# Side-chain swaps in an antibody Fv against a DUF1858 protein

The surface this antibody Fv covers is mostly helical, edged by loops, and mixes charged, amide and nonpolar side chains. It belongs to a DUF1858 domain-containing protein from Bacillota. All structures and binding outcomes here are predicted, and none is measured.

Target sequence: MSEKKGETITGSWPIFRVLQIYPEAREVFQNHGMPCSDCMASVNESIAQGARMHGLDLTKLLVDLNNLWEGE

Starting Fv: VH: QVQLQETGGGLVQPGASMKLSCKASGFTPKHLVLYWVRQRPGQGLEWVAWIVMDIDALDYNDKVKGRATITRDTSSNTAYLQMSSLTSEDTAVYYCARYVRGLDYWGQGTTVTVSS VL: DIVLTQTPLTLPVSPGQRATISCRASQSGGSYSSSNLQWYQQKPGQPPKLLVYWASRLASGVPARFSGSGSGTDFTLTIHPVEPEDFATYFCQQYPNFHITFGGGTKLEIK

Binder residues are marked HC (heavy chain) or LC (light chain), and unmarked residues belong to the target. Numbering runs sequentially along each chain. Each mutant is built on, and compared with, the best design so far, called the working design.

1. LC N97G makes predicted binding much weaker. LC Asn97, in CDR-L3, only grazes Lys60, and glycine keeps no steady contact. Farther away, HC His31 trades its backbone hydrogen bond to Asn67 for packing on Thr8 and Trp69. So small a local loss hardly explains the result, though glycine may loosen the loop.

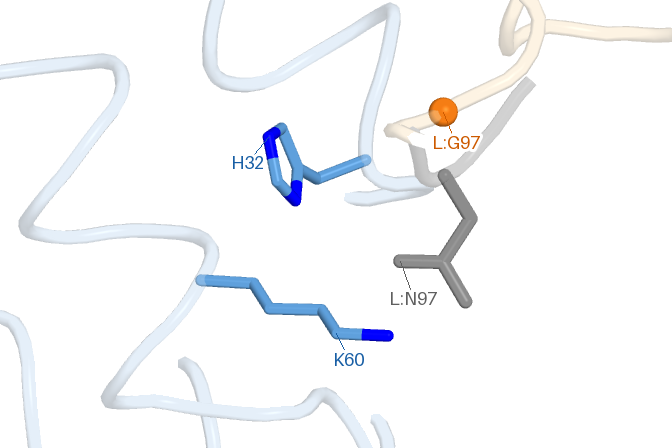
LC N97G beside target His32 and Lys60, with the old side chain gray, the new one orange and target residues blue. Here and below, any dashes link polar atoms that lie close in one sampled model; a bond that most other predictions lack is treated as absent in the text.

2. With LC R57I, predicted affinity decreases. LC Arg57, in CDR-L2, forms salt bridges with Glu24 and Glu27, whereas isoleucine holds no lasting contact. A short, uncharged side chain probably has little to offer this acidic patch.

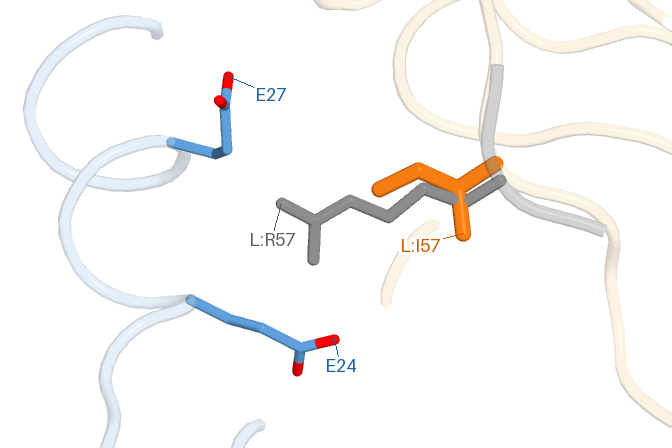
LC R57I with target Glu24 and Glu27.

3. The LC W54K mutant ranks far lower. LC Trp54, also in CDR-L2, lies against Glu24, Glu27 and Val28; with lysine, no reliable complex is predicted. Positive charge apparently cannot replace the broad indole surface, even beside glutamates.

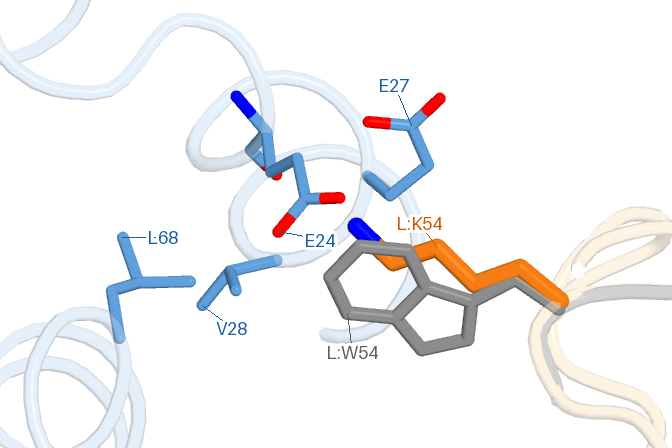
LC W54K laid onto the earlier pose, with target Glu24, Glu27, Val28 and Leu68.

4. LC S33T leaves predicted binding about the same. LC Ser33, in CDR-L1, rests on Gln30 and Asn31, while threonine makes no steady contact. The salt bridge from HC Arg98 to Glu70 also disappears, suggesting that neither interaction is essential. The working design stays.

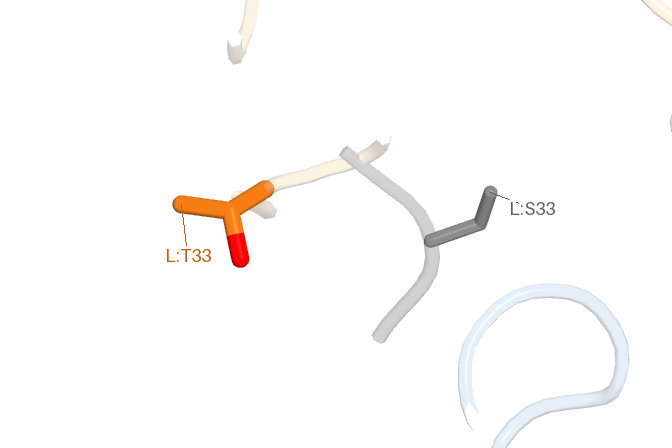
LC S33T, with the old binder laid onto the new pose and no target residue near enough to draw.

5. LC W54Y comes out far behind in the prediction. Tyrosine merely brushes Glu24 and Leu68, giving up the tryptophan's packing. New polar contacts form elsewhere, but HC His31 and HC Val100 lose their interactions with Asn67. Together with the lysine mutant, this suggests that the site needs the size and shape of tryptophan.

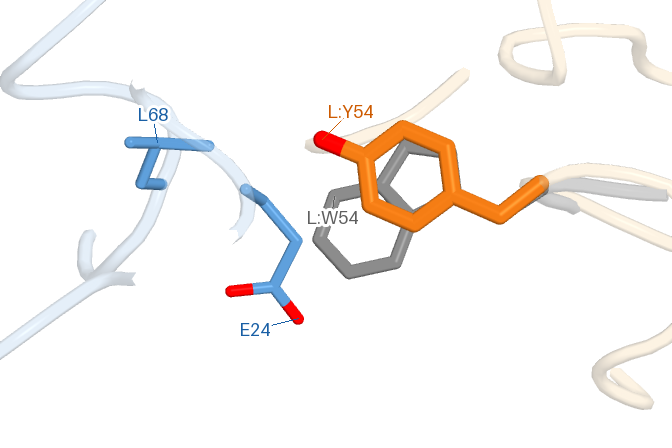
LC W54Y near target Glu24 and Leu68, with the old binder laid onto the new pose.

6. Predicted binding is weaker with HC V52P. HC Val52, in CDR-H2, makes a hydrophobic contact with Val63, which proline scarcely reaches. The same heavy-chain interactions with Asn67 are lost, perhaps because proline's constrained backbone reshapes the loop and disturbs its neighbors.

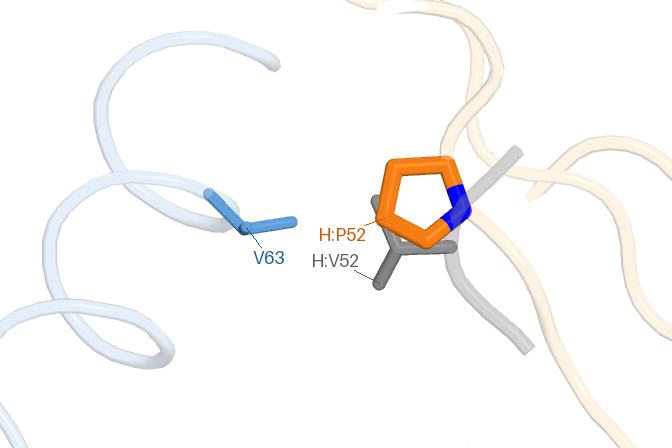
HC V52P with target Val63.

7. HC G102A increases predicted affinity and becomes the working design. Neither glycine nor alanine at this CDR-H3 position steadily touches the target. However, HC Lys30 gains a hydrogen bond to the Gly6 backbone and packing on Asn66, and HC His31 settles on Val63, although the bridge from HC Arg98 to Glu70 is lost. Alanine may act indirectly by restricting the loop's flexibility.

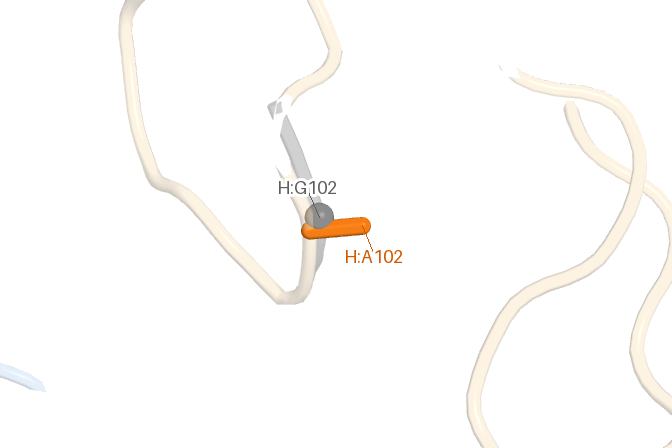
HC G102A, with no target residue near enough to draw.

8. Combining HC K30Y and HC V33S in CDR-H1 gives much weaker predicted binding. Tyrosine hydrogen-bonds to Thr8 but abandons the lysine's contacts with Gly6, Asn66 and Asn67. HC Val33 skims Val63 and Asn67, and serine skims only Val63. The larger contact change is at HC position 30, but the two effects cannot be separated.

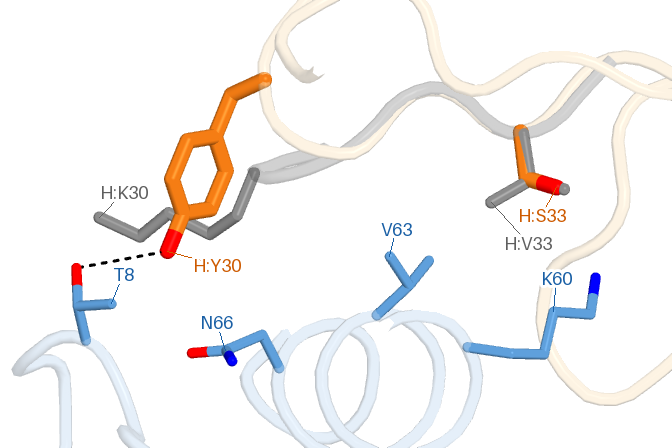
HC K30Y and HC V33S near target Thr8, Lys60, Val63 and Asn66, with the old binder laid onto the new pose.

9. HC K30T together with LC F98N ranks far lower. The swaps remove both the long lysine that reaches Gly6 and the CDR-L3 ring that covers Lys60, Val63 and Asp64. No dependable pose emerges, and either small polar replacement, or both, could be responsible.

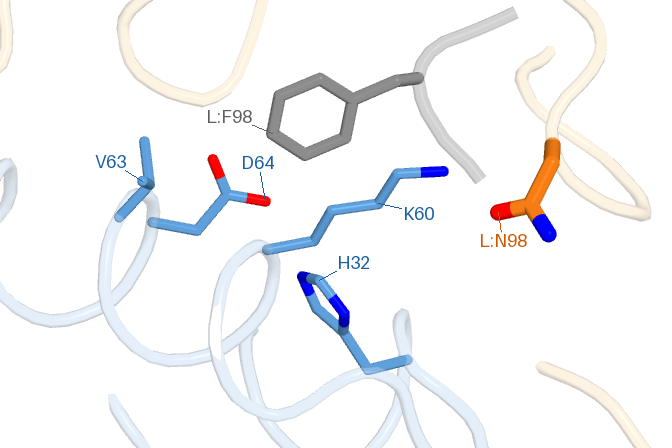
LC F98N laid onto the earlier pose, with target His32, Lys60, Val63 and Asp64.

10. LC N97G, now tested alongside HC Ala102, decreases predicted affinity. In this background LC Asn97 hydrogen-bonds to Lys60, whereas glycine only grazes Asn31, and LC Trp54 slips off Val28. Glycine fares poorly whether or not that bond is present, so the asparagine may also support the loop's shape.

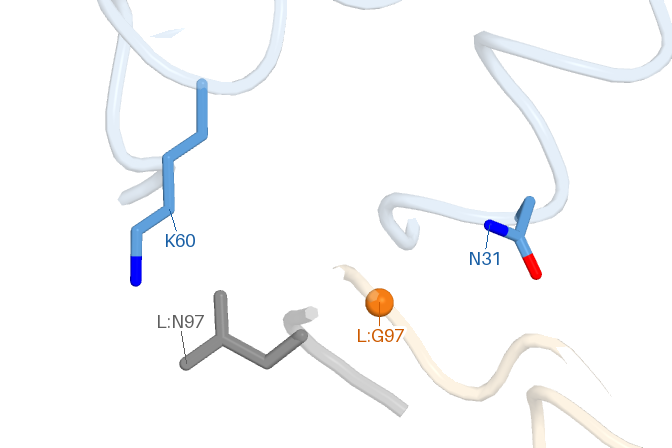
LC N97G with target Asn31 and Lys60.

11. The mutant with LC N36L and LC Y95H falls far behind in the prediction. In CDR-L1, leucine extends the asparagine's packing on Asn31 to Glu27. In CDR-L3, histidine exchanges the tyrosine's faint contact with Asp64 for a backbone hydrogen bond to Asn31. Meanwhile, CDR-H1 loses contacts with Val63, Asn66 and Asn67, which may outweigh the gains. Neither swap is tested alone.

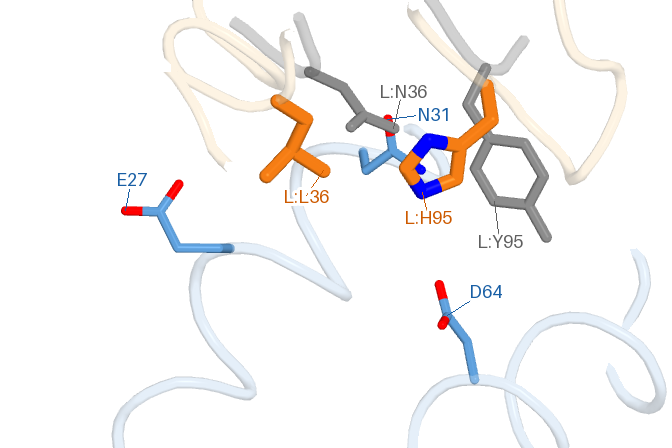
LC N36L and LC Y95H with target Glu27, Asn31 and Asp64.

12. Predicted binding is far weaker after HC R101L. In the working design, HC Arg101 of CDR-H3 bridges Glu24 and Glu70, packs against Leu68 and hydrogen-bonds to its backbone. Leucine packs on Asp64 instead. Arginine's reach, charge and hydrogen-bond donors all seem suited to this acidic site.

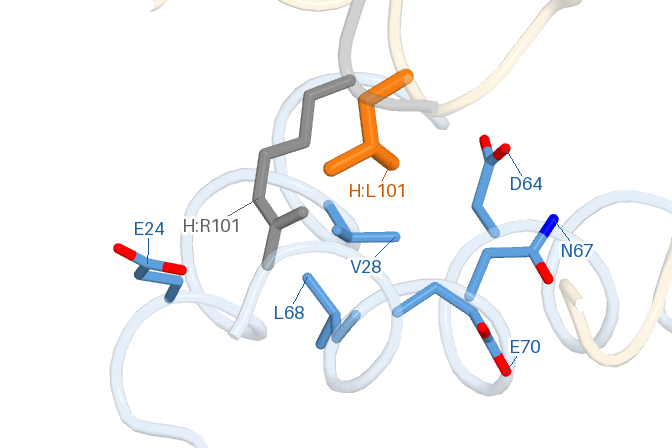
HC R101L with target Glu24, Val28, Asp64, Asn67, Leu68 and Glu70.

13. LC N36Y lowers predicted affinity sharply. Tyrosine retains the packing on Asn31 and adds a hydrogen bond to Asp64, yet CDR-H1 loses the same contacts as in mutant 11. Both mutants put a bulkier residue at LC position 36, which may shift the Fv on its target. An added hydrogen bond need not improve the whole interface.

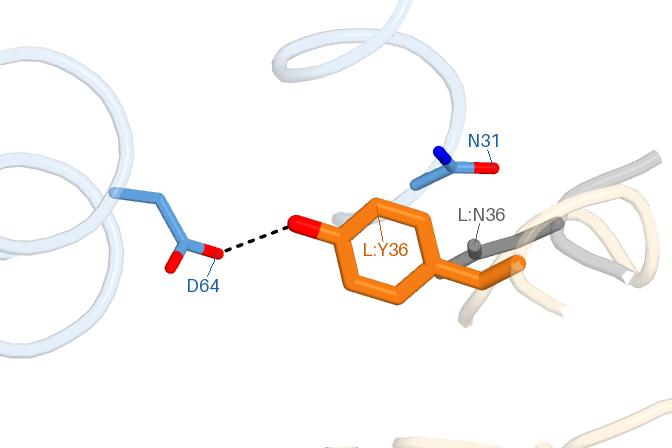
LC N36Y with target Asn31 and Asp64.

14. HC P29A ranks higher and is carried forward with HC G102A. HC Pro29, in CDR-H1, lies at the fringe of Asn67, whereas alanine packs against Glu70. The salt bridge from HC Arg98 to Glu70 also returns. Removing proline's constraint plausibly lets the loop fit this end of the target more closely.

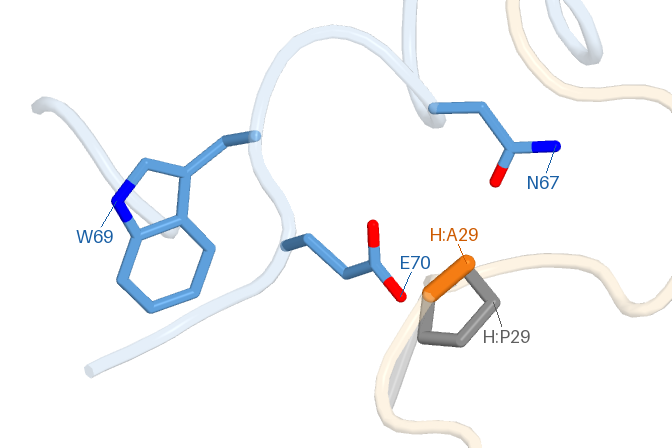
HC P29A with target Asn67, Trp69 and Glu70.

15. Predicted affinity is essentially unchanged by LC S33E, and the swap is not kept. Glutamate only brushes Gln30, where serine packs on Gln30 and Asn31. As with threonine, losing this packing costs little, so the position appears tolerant.

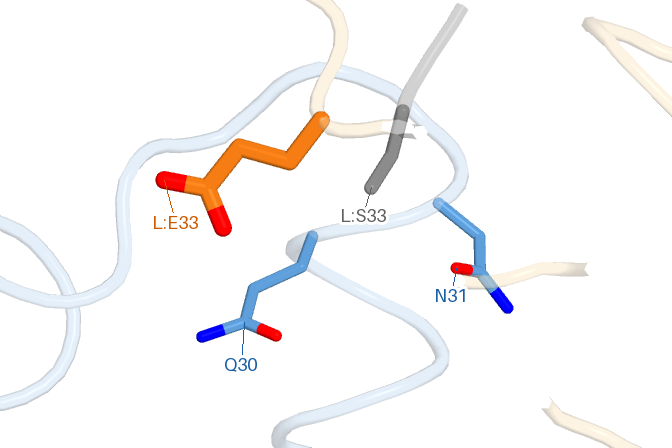
LC S33E with target Gln30 and Asn31.

16. HC Y99H with HC V100N comes out ahead in the prediction, and both CDR-H3 swaps join the working design. Histidine, like the tyrosine before it, only skims the target. Asparagine preserves the valine's packing on Asn67 and adds hydrogen bonds to the Asn67 backbone and to Glu70. LC Tyr95 also regains a hydrogen bond to Asp64. An amide suits these polar partners, though the gain cannot be assigned to either swap alone.

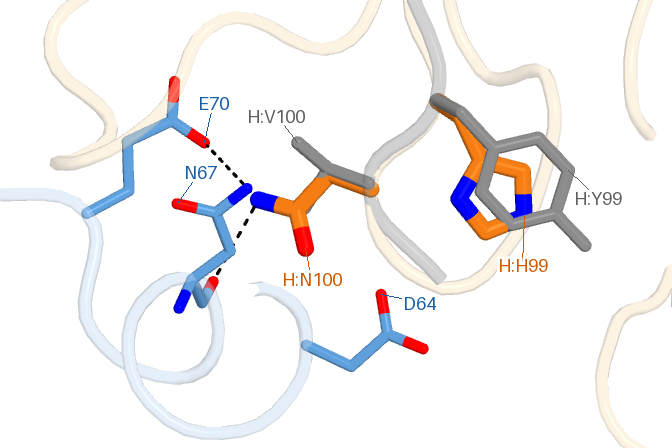
HC V100N and HC Y99H with target Asp64, Asn67 and Glu70.

17. Pairing HC H99R with LC Y53W weakens predicted binding. Arginine turns the histidine's slight contact with Asp64 into a salt bridge. In the framework, however, tryptophan loses the tyrosine's hydrogen bond to Glu24, and HC Lys30 and HC Arg101 lose theirs to the Gly6 and Leu68 backbones. These losses may outweigh the new bridge, but each swap's share is unknown.

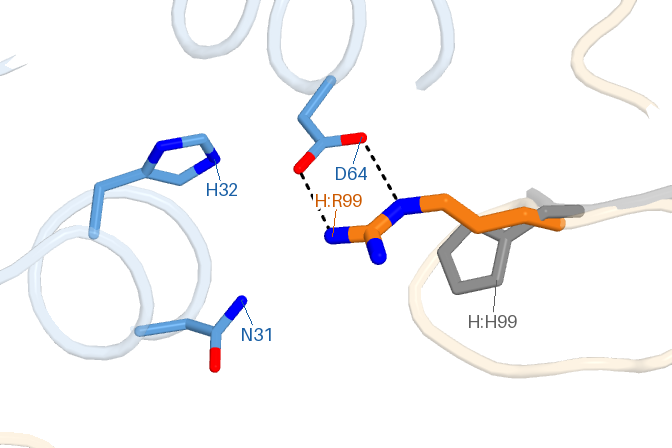
HC H99R with target Asn31, His32 and Asp64.

The best design is mutant 16, which carries HC P29A, Y99H, V100N and G102A with an unchanged light chain. It ranks far higher than the starting Fv, and its interface is predicted with confidence.

Final Fv: VH: QVQLQETGGGLVQPGASMKLSCKASGFTAKHLVLYWVRQRPGQGLEWVAWIVMDIDALDYNDKVKGRATITRDTSSNTAYLQMSSLTSEDTAVYYCARHNRALDYWGQGTTVTVSS VL: DIVLTQTPLTLPVSPGQRATISCRASQSGGSYSSSNLQWYQQKPGQPPKLLVYWASRLASGVPARFSGSGSGTDFTLTIHPVEPEDFATYFCQQYPNFHITFGGGTKLEIK

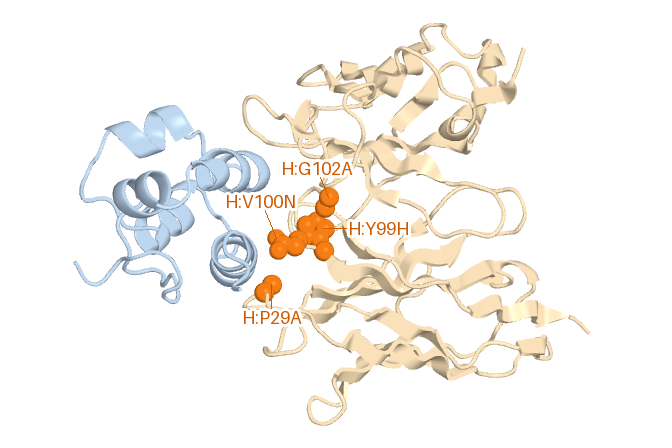
The final complex, with the target pale blue, the binder pale orange and side chains that differ from the start as orange spheres.

Against this target, the predictions favor a broad ring and positive charge over the patch around Glu24 and Glu27: tryptophan at LC 54, with arginines at LC 57 and HC 101. Near Lys60 and Val63, they favor keeping HC Val52 and LC Asn97. HC Trp50 and LC Phe98 also pack there, though neither is tested alone.

From Asn66 to Glu70, the favored design offers hydrogen-bonding groups through HC Lys30, His31 and Asn100, with small alanines at HC 29 and 102 that probably help position the loops. LC 33 tolerates the polar replacements tried. The predictions argue against nonpolar substitutes for the two arginines, a smaller ring or lysine at LC 54, glycine at LC 97, proline at HC 52 and extra bulk at LC 36.